# Antibody interface edits against bacterial 2-iminobutanoate/2-iminopropanoate deaminase

Target, bacterial 2-iminobutanoate/2-iminopropanoate deaminase: MGNIIRKDTNNRMSQIVIHNDTMYLAGQVGSVETKDVSTQTSEVLNKIDNLLKNAGSDKTKILSAIIYLSNISDFNKMNKVWDNWLPENCAPARATIEAKLVLPKLLVEISIIATR

Starting antibody Fv, numbered sequentially along each chain: VH: EVQLVQSGAEVKKPGESLKISCKGSGYIFTWYSIGWVRQMPGKGLEWMGLIWITDSSTEYSPSFQGQVTISADKSITTAYLQWSSLKASDTAMYYCARVYFSIGEFSISWGQGTLVTVSS VL: DIVMTQTPLSSPVTLGQPASISCRSSQSLYLPEFGDQLSWLQQRPGQPPRLLIYEASKRYSGVPDRFSGSGAGTDFTLKISRVEAEDVGVYYCMQSKENPKTFGGGTKVEIK

This is the structural model for those sequences.
């Protein structure tokens, strides 16, 4: 089956792309009205939960995660939220890097690949 | 549902202090900022400033810096706008607003307004 | 601060006819990934403002499709294709690119 399903698509990008059983989520960010990384991480993870659920999946089915931090010193604060959110025995392949995000007030972005 | 419920109308005299409130419900209060907007009688909307609830830091529009104090109490999900000494020119409708701003998403929720009348 | 200039100040309109409101910003409102940070608000008589349009052209949930926004950068337009009685009120553009957030001066839409 070679068809590609695209959800929430504009001229530049889709929020979700599905090919066969693999789901590719656009990178998720929090609100610029949220000032700390722990809260932004919670917001981002909630957005990921909703995207997965709406496409017939859930956080136990995440295969790969890339976490972008605007400041690497936030690693432990981000991980505390991530570790509490993550179900037992469902850890994805994960990388965390420091990167300048599209706006200075954005502290974390998370890119997810999951299966259905 | 997001709701912002403001305290009731106030009639005051010049020189008196005042603290009006904005209670948020239906969302995680600490995830968002609360802004305050003034509307003088028959006039347009003016942004006064905001507070980031998580660390209580504030940012004021230049014309309101030093004129009012914005604060919040996380434990009762309430933001405040406060004057130490009211002037007749403070007579206005005051709105609180919760602004949400992320990629592909924007919303702004308004309180019902608090009419403040300052007359000698 | 970003200055928002809104025209006209008043727009009397025959019921069922279109209305057009212009807004100009003193600098570009574009942000990468976030688009143009221009919103349109409606304030009906005696009510708080409500959001109609965000990102210059996106209708907020529950807003009728007779409201449309267009423009980019520094020049933006709100159109009401067929004005109805409930559309009476004052319309404001608002920028959210940076703090302090700023508003246009308002356009009163009324039935003549």
């Amino acid at each position: 089956m070679g068809n590609i399903i695209r959800k929430d698509t504009n001229n530049r990008m889709s929020q979700i792309v599905i090919h066969n059983d693999t789901m590719y989520l656009a990178g998720q960010v929090g609100s610029v009205e949220t000032k700390d990384v722990s809260t932004q991480t919670s917001e981002v993870l909630n957005k990921i939960d909703n995207l997965l659920k709406n496409a017939g999946s859930d956080k136990t089915k995440i295969l790969s995660a890339i976490i972008y931090l605007s400041n690497i010193s936030d690693f432990n604060k981000m991980n505390k939220v991530w570790d509490n959110w993550l179900p037992e025995n469902c850890a994805p392949a994960r990388a965390t890097i420091e990167a300048k995000l599209v706006l200075p007030k954005l502290l974390v972005e998370i890119s997810i690949i999951a299966t259905r | 549902e997001v709701q912002l419920v403001q305290s009731g109308a106030e009639v005051k005299k010049p020189g008196e202090s005042l603290k009006i409130s904005c209670k948020g419900s239906g969302y995680i209060f600490t995830w968002y900022s609360i802004g305050w907007v003034r509307q003088m009688p028959g006039k347009g909307l003016e942004w006064m400033g905001l507070i980031w609830i998580t660390d209580s830091s504030t940012e004021y529009s230049p014309s309101f810096q030093g004129q009012v104090t914005i604060s919040a109490d996380k434990s009762i999900t309430t933001a405040y706008l406060q004057w130490s000494s009211l002037k007749a020119s403070d007579t206005a409708m005051y709105y609180c607003a919760r602004v949400y701003f992320s990629i592909g998403e924007f919303s702004i929720s308004w309180g019902q307004g608090t009419l403040v009348t300052v007359s000698s | 601060d970003i200055v928002m200039t809104q025209t006209p100040l008043s727009s009397p309109v025959t019921l069922g006819q279109p209305a057009s409101i212009s807004c100009r910003s003193s600098q570009s409102l574009y942000l990468p990934e976030f688009g143009d940070q221009l919103s349109w608000l409606q304030q009906r008589p005696g009510q708080p403002p409500r959001l109609l349009i965000y990102e210059a052209s996106k209708r907020y949930s529950g807003v009728p499709d007779r409201f449309s926004g267009s423009g980019a950068g520094t020049d933006f337009t709100l159109k009401i294709s067929r004005v109805e009685a409930e559309d009476v009120g004052v319309y404001y553009c608002m920028q959210s690119k940076e703090n302090p957030k700023t508003f246009g001066g308002g356009t009163k839409v009324e039935i003549k």

All structures and binding effects here were computed rather than measured.

## Heavy-chain CDR-H2 near target K35

The first mutant carried heavy-chain W52Y, replacing a tryptophan that lay against target E33 and K35. If the binder took on this edit, its engagement was predicted to be enhanced, so the mutant became the running best. Tyrosine kept those contacts and hydrogen-bonded to target K105, which also formed a salt bridge with heavy-chain E59. The smaller ring may simply have fitted better between the lysines, whatever the new bond contributed.

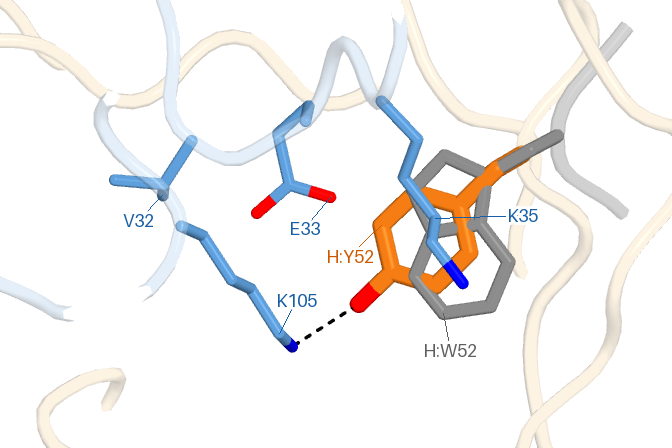
Heavy-chain W52Y, with the old side chain gray, the new one orange, and target V32, E33, K35 and K105 blue. In every panel, a dashed line is a polar contact in that particular model; some don't hold up in repeat predictions, and the text doesn't count them.

Heavy-chain Y52F then removed the hydroxyl that reached target K105. The modelled complex held together about as before, and tyrosine stayed. Phenylalanine still rested on target E33 and K35, suggesting that the ring mattered more than the hydrogen bond.

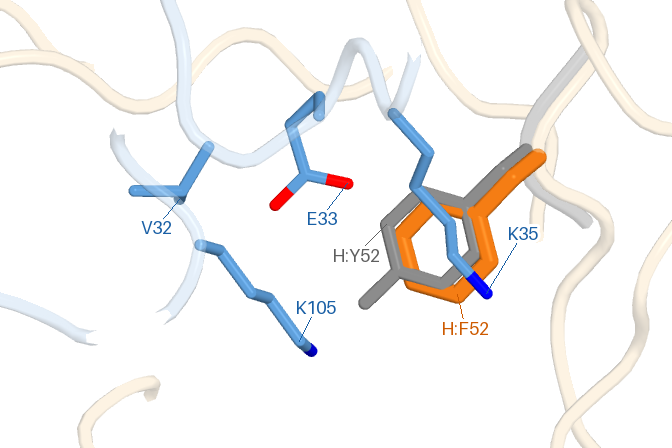
Heavy-chain Y52F beside target V32, E33, K35 and K105.

## Both chains around target E33

Light-chain K101F replaced a CDR-L3 lysine that formed a salt bridge with target E33. Judged against the running best, it made no appreciable change to predicted binding and was not kept. Phenylalanine found no stable partner, and heavy-chain E59 lost its bridge to target K105, while light-chain F34 gained contact with target V32. These charge pairs were probably worth little overall, as is common where water competes for them.

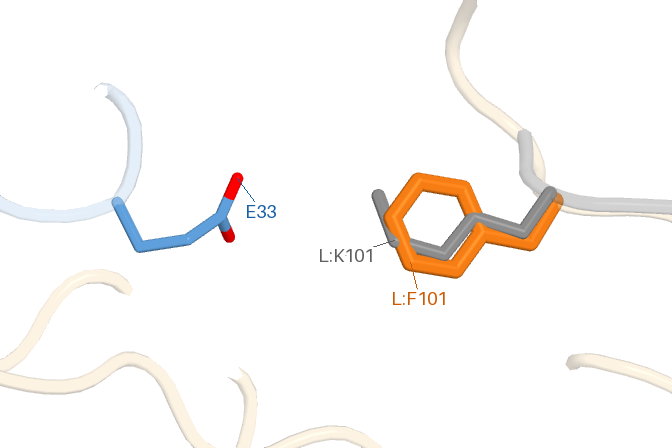
Light-chain K101F beside target E33.

Heavy-chain V99N put a polar amide in place of a CDR-H3 valine that sat against target E33. Applied to the running best, it strongly disfavored predicted binding and was dropped. The mutant could not be placed reliably on the target, so no contacts explain the result. The compact, nonpolar valine may have supported the base of the loop.

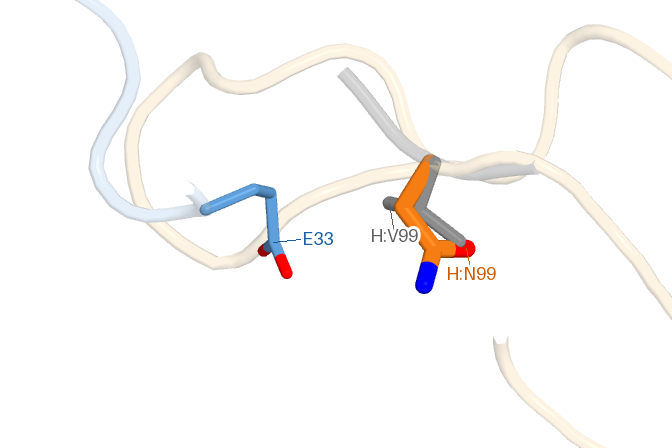
Heavy-chain V99N near target E33, with the mutant laid onto the earlier design's pose.

## The target stretch from S31 to T39

Heavy-chain T54Q lengthened a CDR-H2 residue that hydrogen-bonded to the backbone of target K35 and touched target D36 and T39. With this edit, predicted affinity fell, and the running best stood. Glutamine retained only the D36 contact, and packing shifted elsewhere in the interface. Its polar group probably extended too far to meet the backbone as a short hydroxyl could.

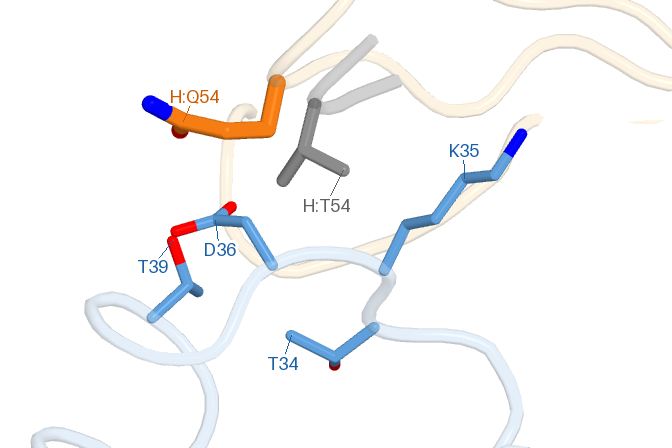
Heavy-chain T54Q beside target T34, K35, D36 and T39.

The next mutant combined heavy-chain F101N/light-chain Y30E. The CDR-H3 phenylalanine had leaned on target V32 and E33 while its backbone bonded to target S31 and V32, and the CDR-L1 tyrosine had hydrogen-bonded to target R12. If the binder took on both edits, its engagement was expected to be greatly enhanced, and both entered the running best.

Asparagine kept the backbone bonds and the V32 contact but left target E33, while the glutamate had no lasting partner. Heavy-chain W31 and light-chain F34 gained packing, and heavy-chain T54 lost its bond to the target backbone. Removing the heavy-chain ring may have eased crowding, but neither edit was tried alone, so the credit belongs to the pair.

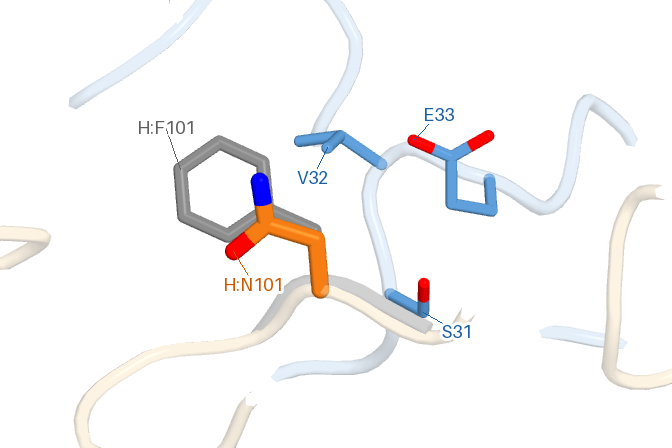
Heavy-chain F101N beside target S31, V32 and E33.

Heavy-chain T54S trimmed a methyl group from the threonine, which by now only touched target D36 and T39. Owing to this edit, the modelled complex strengthened, and serine was carried forward. It restored the hydrogen bond to the target K35 backbone and stayed against T39, although heavy-chain D55 lost its salt bridge to K35. The smaller side chain probably let the hydroxyl approach at a better angle.

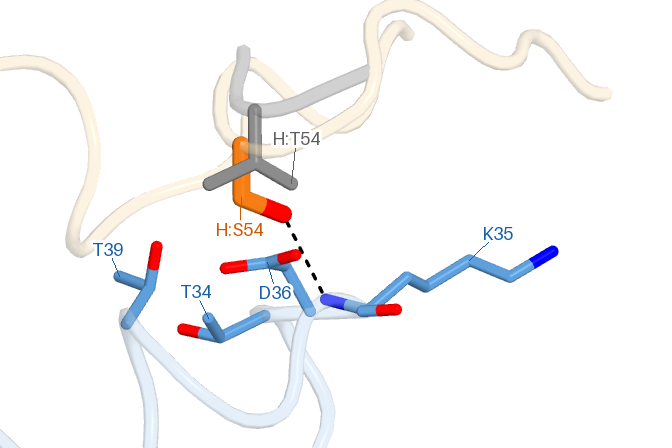
Heavy-chain T54S beside target T34, K35, D36 and T39.

## The target loop from V102 to L106

Light-chain F34L changed a CDR-L1 ring that covered target V32, L103 and L106. Judged against the running best, it diminished predicted binding and was set aside. Leucine reached V32 and L103 but missed L106, and heavy-chain S102 lost a bond to the target V29 backbone. Being hydrophobic was apparently not enough for a patch this broad.

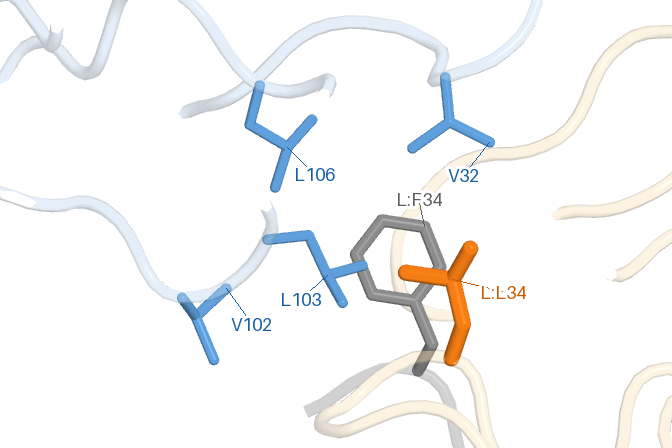
Light-chain F34L beside target V32, V102, L103 and L106.

Light-chain N99D placed a negative charge on a CDR-L3 residue that only grazed target K105. Applied to the running best, it was computed to be binding-neutral and was not adopted. Aspartate did form a salt bridge with K105, but the cost of stripping water from the charges may have cancelled the attraction.

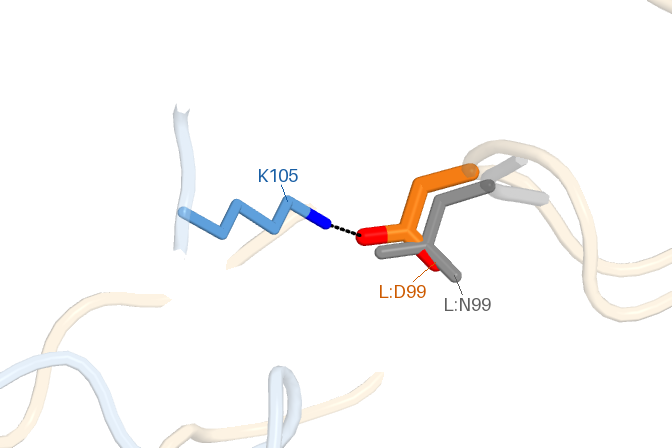
Light-chain N99D beside target K105.

## Around target D36 and V102

Heavy-chain D55E/light-chain P32L altered two peripheral residues, a CDR-H2 aspartate that brushed target K35 and a CDR-L1 proline just within reach of target V102 and L103. With these edits, predicted affinity fell, and neither was kept.

Glutamate met target K35 and D36, bringing its negative charge close to that of D36. Leucine settled on target V102, which light-chain E33 no longer touched, and heavy-chain W31 lost its backbone bond to target T34. Charge repulsion and the loss of proline's rigidity were both plausible causes that this mutant could not separate.

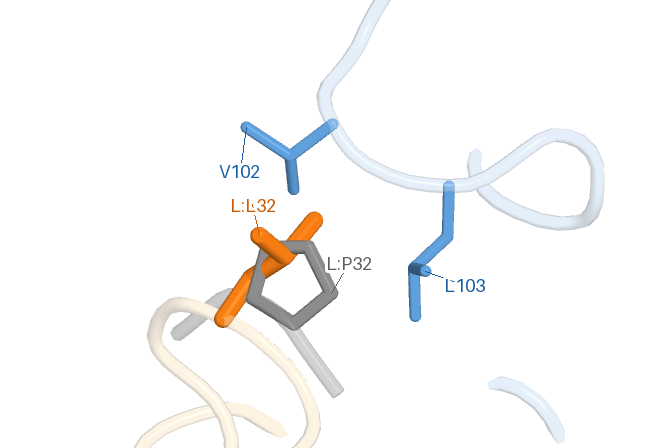
Light-chain P32L beside target V102 and L103.

Heavy-chain S54Y put a large ring where serine had bonded to the target K35 backbone and touched target T39. If the binder took on this edit, its engagement was predicted to be severely impaired, so serine stayed. Tyrosine traded those contacts for one with target D36, and heavy-chain Y52 lost its bond to target K105, although heavy-chain D55 regained its salt bridge. As with glutamine, the side chain seemed too long for a site so close to the target backbone.

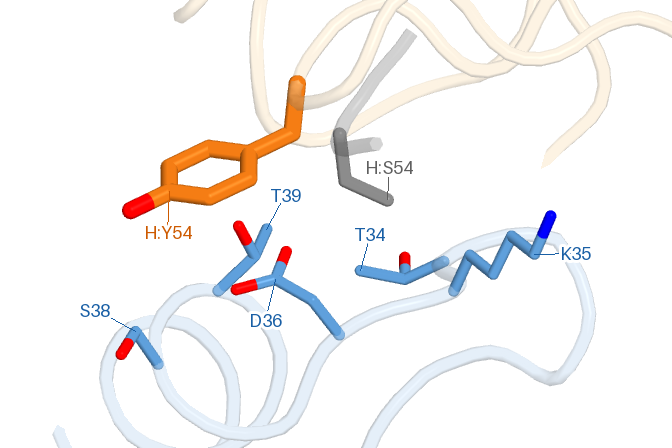
Heavy-chain S54Y beside target T34, K35, D36, S38 and T39.

## Heavy-chain CDR-H3 along target V29 to E33

Heavy-chain S102Q enlarged a serine that hydrogen-bonded to target K47 and the backbone of target V29 and G30. Owing to this edit, the modelled complex weakened sharply, and the mutant was discarded. Glutamine kept those bonds and added packing against target V29, G30, S31 and K47, but heavy-chain Y100 lost its hydrogen bonds to target E43 and K47. The extra bulk likely disturbed a neighbor whose contacts were worth more than the new ones.

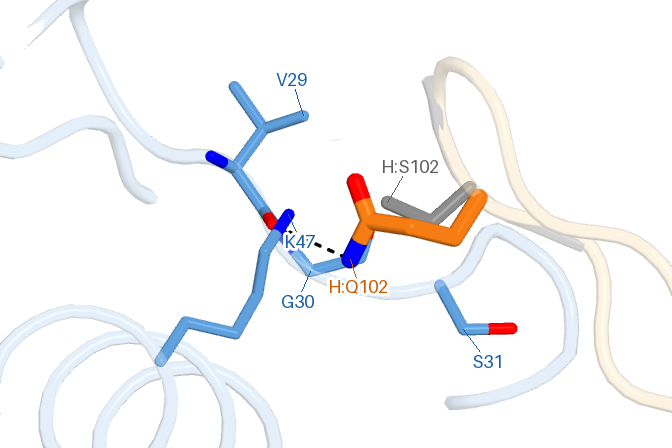
Heavy-chain S102Q beside target V29, G30, S31 and K47.

Heavy-chain N101Y returned a ring to the position where asparagine touched target V32 and made backbone bonds to target S31 and V32. Judged against the running best, it greatly diminished predicted binding, and asparagine remained. Tyrosine kept these contacts and also pressed on target E33, just as the original phenylalanine had. This supported the idea that a ring crowded the spot, though the contacts alone did not explain so large a loss.

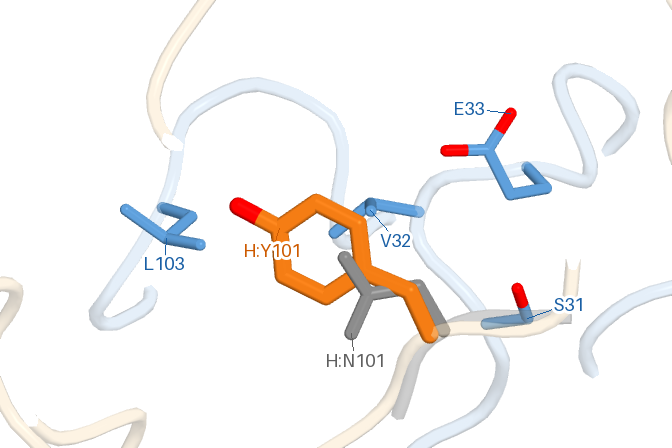
Heavy-chain N101Y beside target S31, V32, E33 and L103.

## The target helix and neighboring loops

Heavy-chain W31H replaced a CDR-H1 tryptophan that lay across target S42, E43 and N46 and bonded through its backbone to target T34. Applied to the running best, it disfavored predicted binding and was not retained. Histidine touched only target T39, and the backbone bond was gone. Its smaller, more polar ring probably could not cover the helix face.

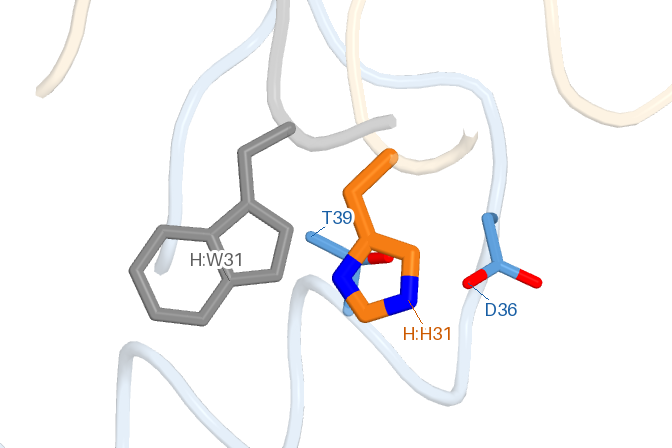
Heavy-chain W31H near target D36 and T39, with the old binder laid onto the new pose.

Heavy-chain Y52F/light-chain E33G removed both the hydroxyl bonded to target K105 and a CDR-L1 side chain resting on target V102. With these edits, predicted affinity fell, leaving the running best unchanged. Phenylalanine stayed on target E33 and K35, glycine made no persistent contact, and heavy-chain W31 lost its bond to target T34. Since Y52F alone had been neutral, albeit in an earlier background, E33G was the likelier cause, perhaps through lost packing or a looser loop.

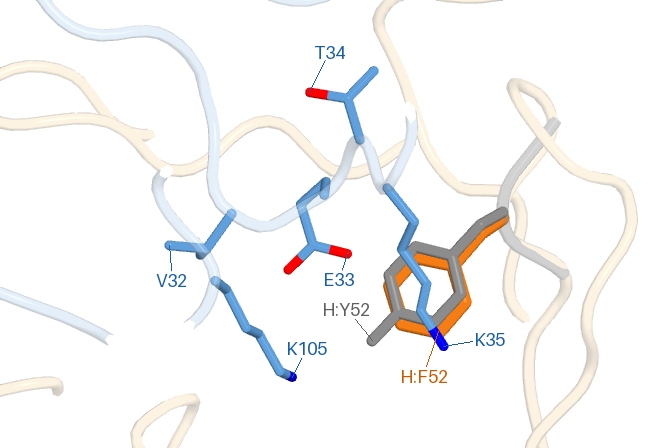
Heavy-chain Y52F beside target V32, E33, T34, K35 and K105.

Heavy-chain Y100N shortened a CDR-H3 tyrosine that rested on target S31 and hydrogen-bonded to target E43 and K47. If the binder took on this edit, its engagement was expected to be badly impaired, so tyrosine was kept. Asparagine only skimmed target S31 and E33. Although polar, it was apparently too short to reach the helix.

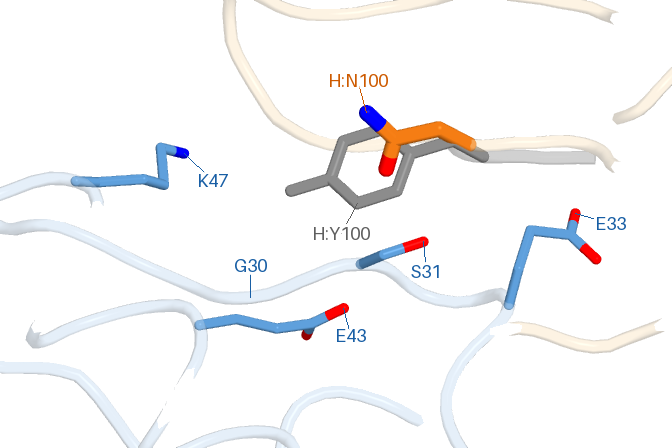
Heavy-chain Y100N beside target G30, S31, E33, E43 and K47.

## The interface as a whole

The best design overall carried heavy-chain W52Y/T54S/F101N and light-chain Y30E. It was predicted to bind far better than the start, with a confidently modelled interface.

Its sequence: VH: EVQLVQSGAEVKKPGESLKISCKGSGYIFTWYSIGWVRQMPGKGLEWMGLIYISDSSTEYSPSFQGQVTISADKSITTAYLQWSSLKASDTAMYYCARVYNSIGEFSISWGQGTLVTVSS VL: DIVMTQTPLSSPVTLGQPASISCRSSQSLELPEFGDQLSWLQQRPGQPPRLLIYEASKRYSGVPDRFSGSGAGTDFTLKISRVEAEDVGVYYCMQSKENPKTFGGGTKVEIK

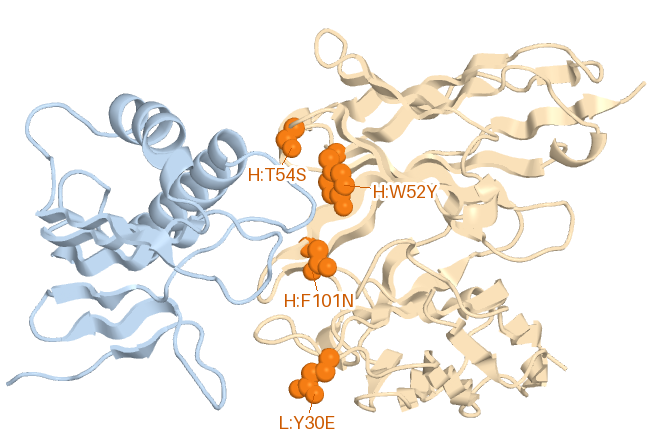
The whole final complex, with the target pale blue, the binder pale orange, and side chains that differ from the start as orange spheres.

Against this target, the predictions favored a heavy-chain CDR-H3 that followed the target's V29 to E33 loop closely. That meant a compact, nonpolar V99, a Y100 long enough to bond to target E43 and K47, and small polar residues at 101 and 102. Elsewhere on the heavy chain, they favored a broad W31 against the helix, a single aromatic ring at 52, and a short hydroxyl side chain at 54 for the target K35 backbone. On the light chain, they favored an aromatic F34 over target V32, L103 and L106, and probably a side chain at 33 to meet target V102.

The predictions argued against bulk at heavy-chain 54, 101 and 102, against shrinking heavy-chain W31, heavy-chain Y100 or light-chain F34, and more tentatively against extending an acid toward target D36. Adding or removing a light-chain CDR-L3 salt bridge changed little, so side-chain size and backbone hydrogen bonding appeared to be better guides than extra charge pairs.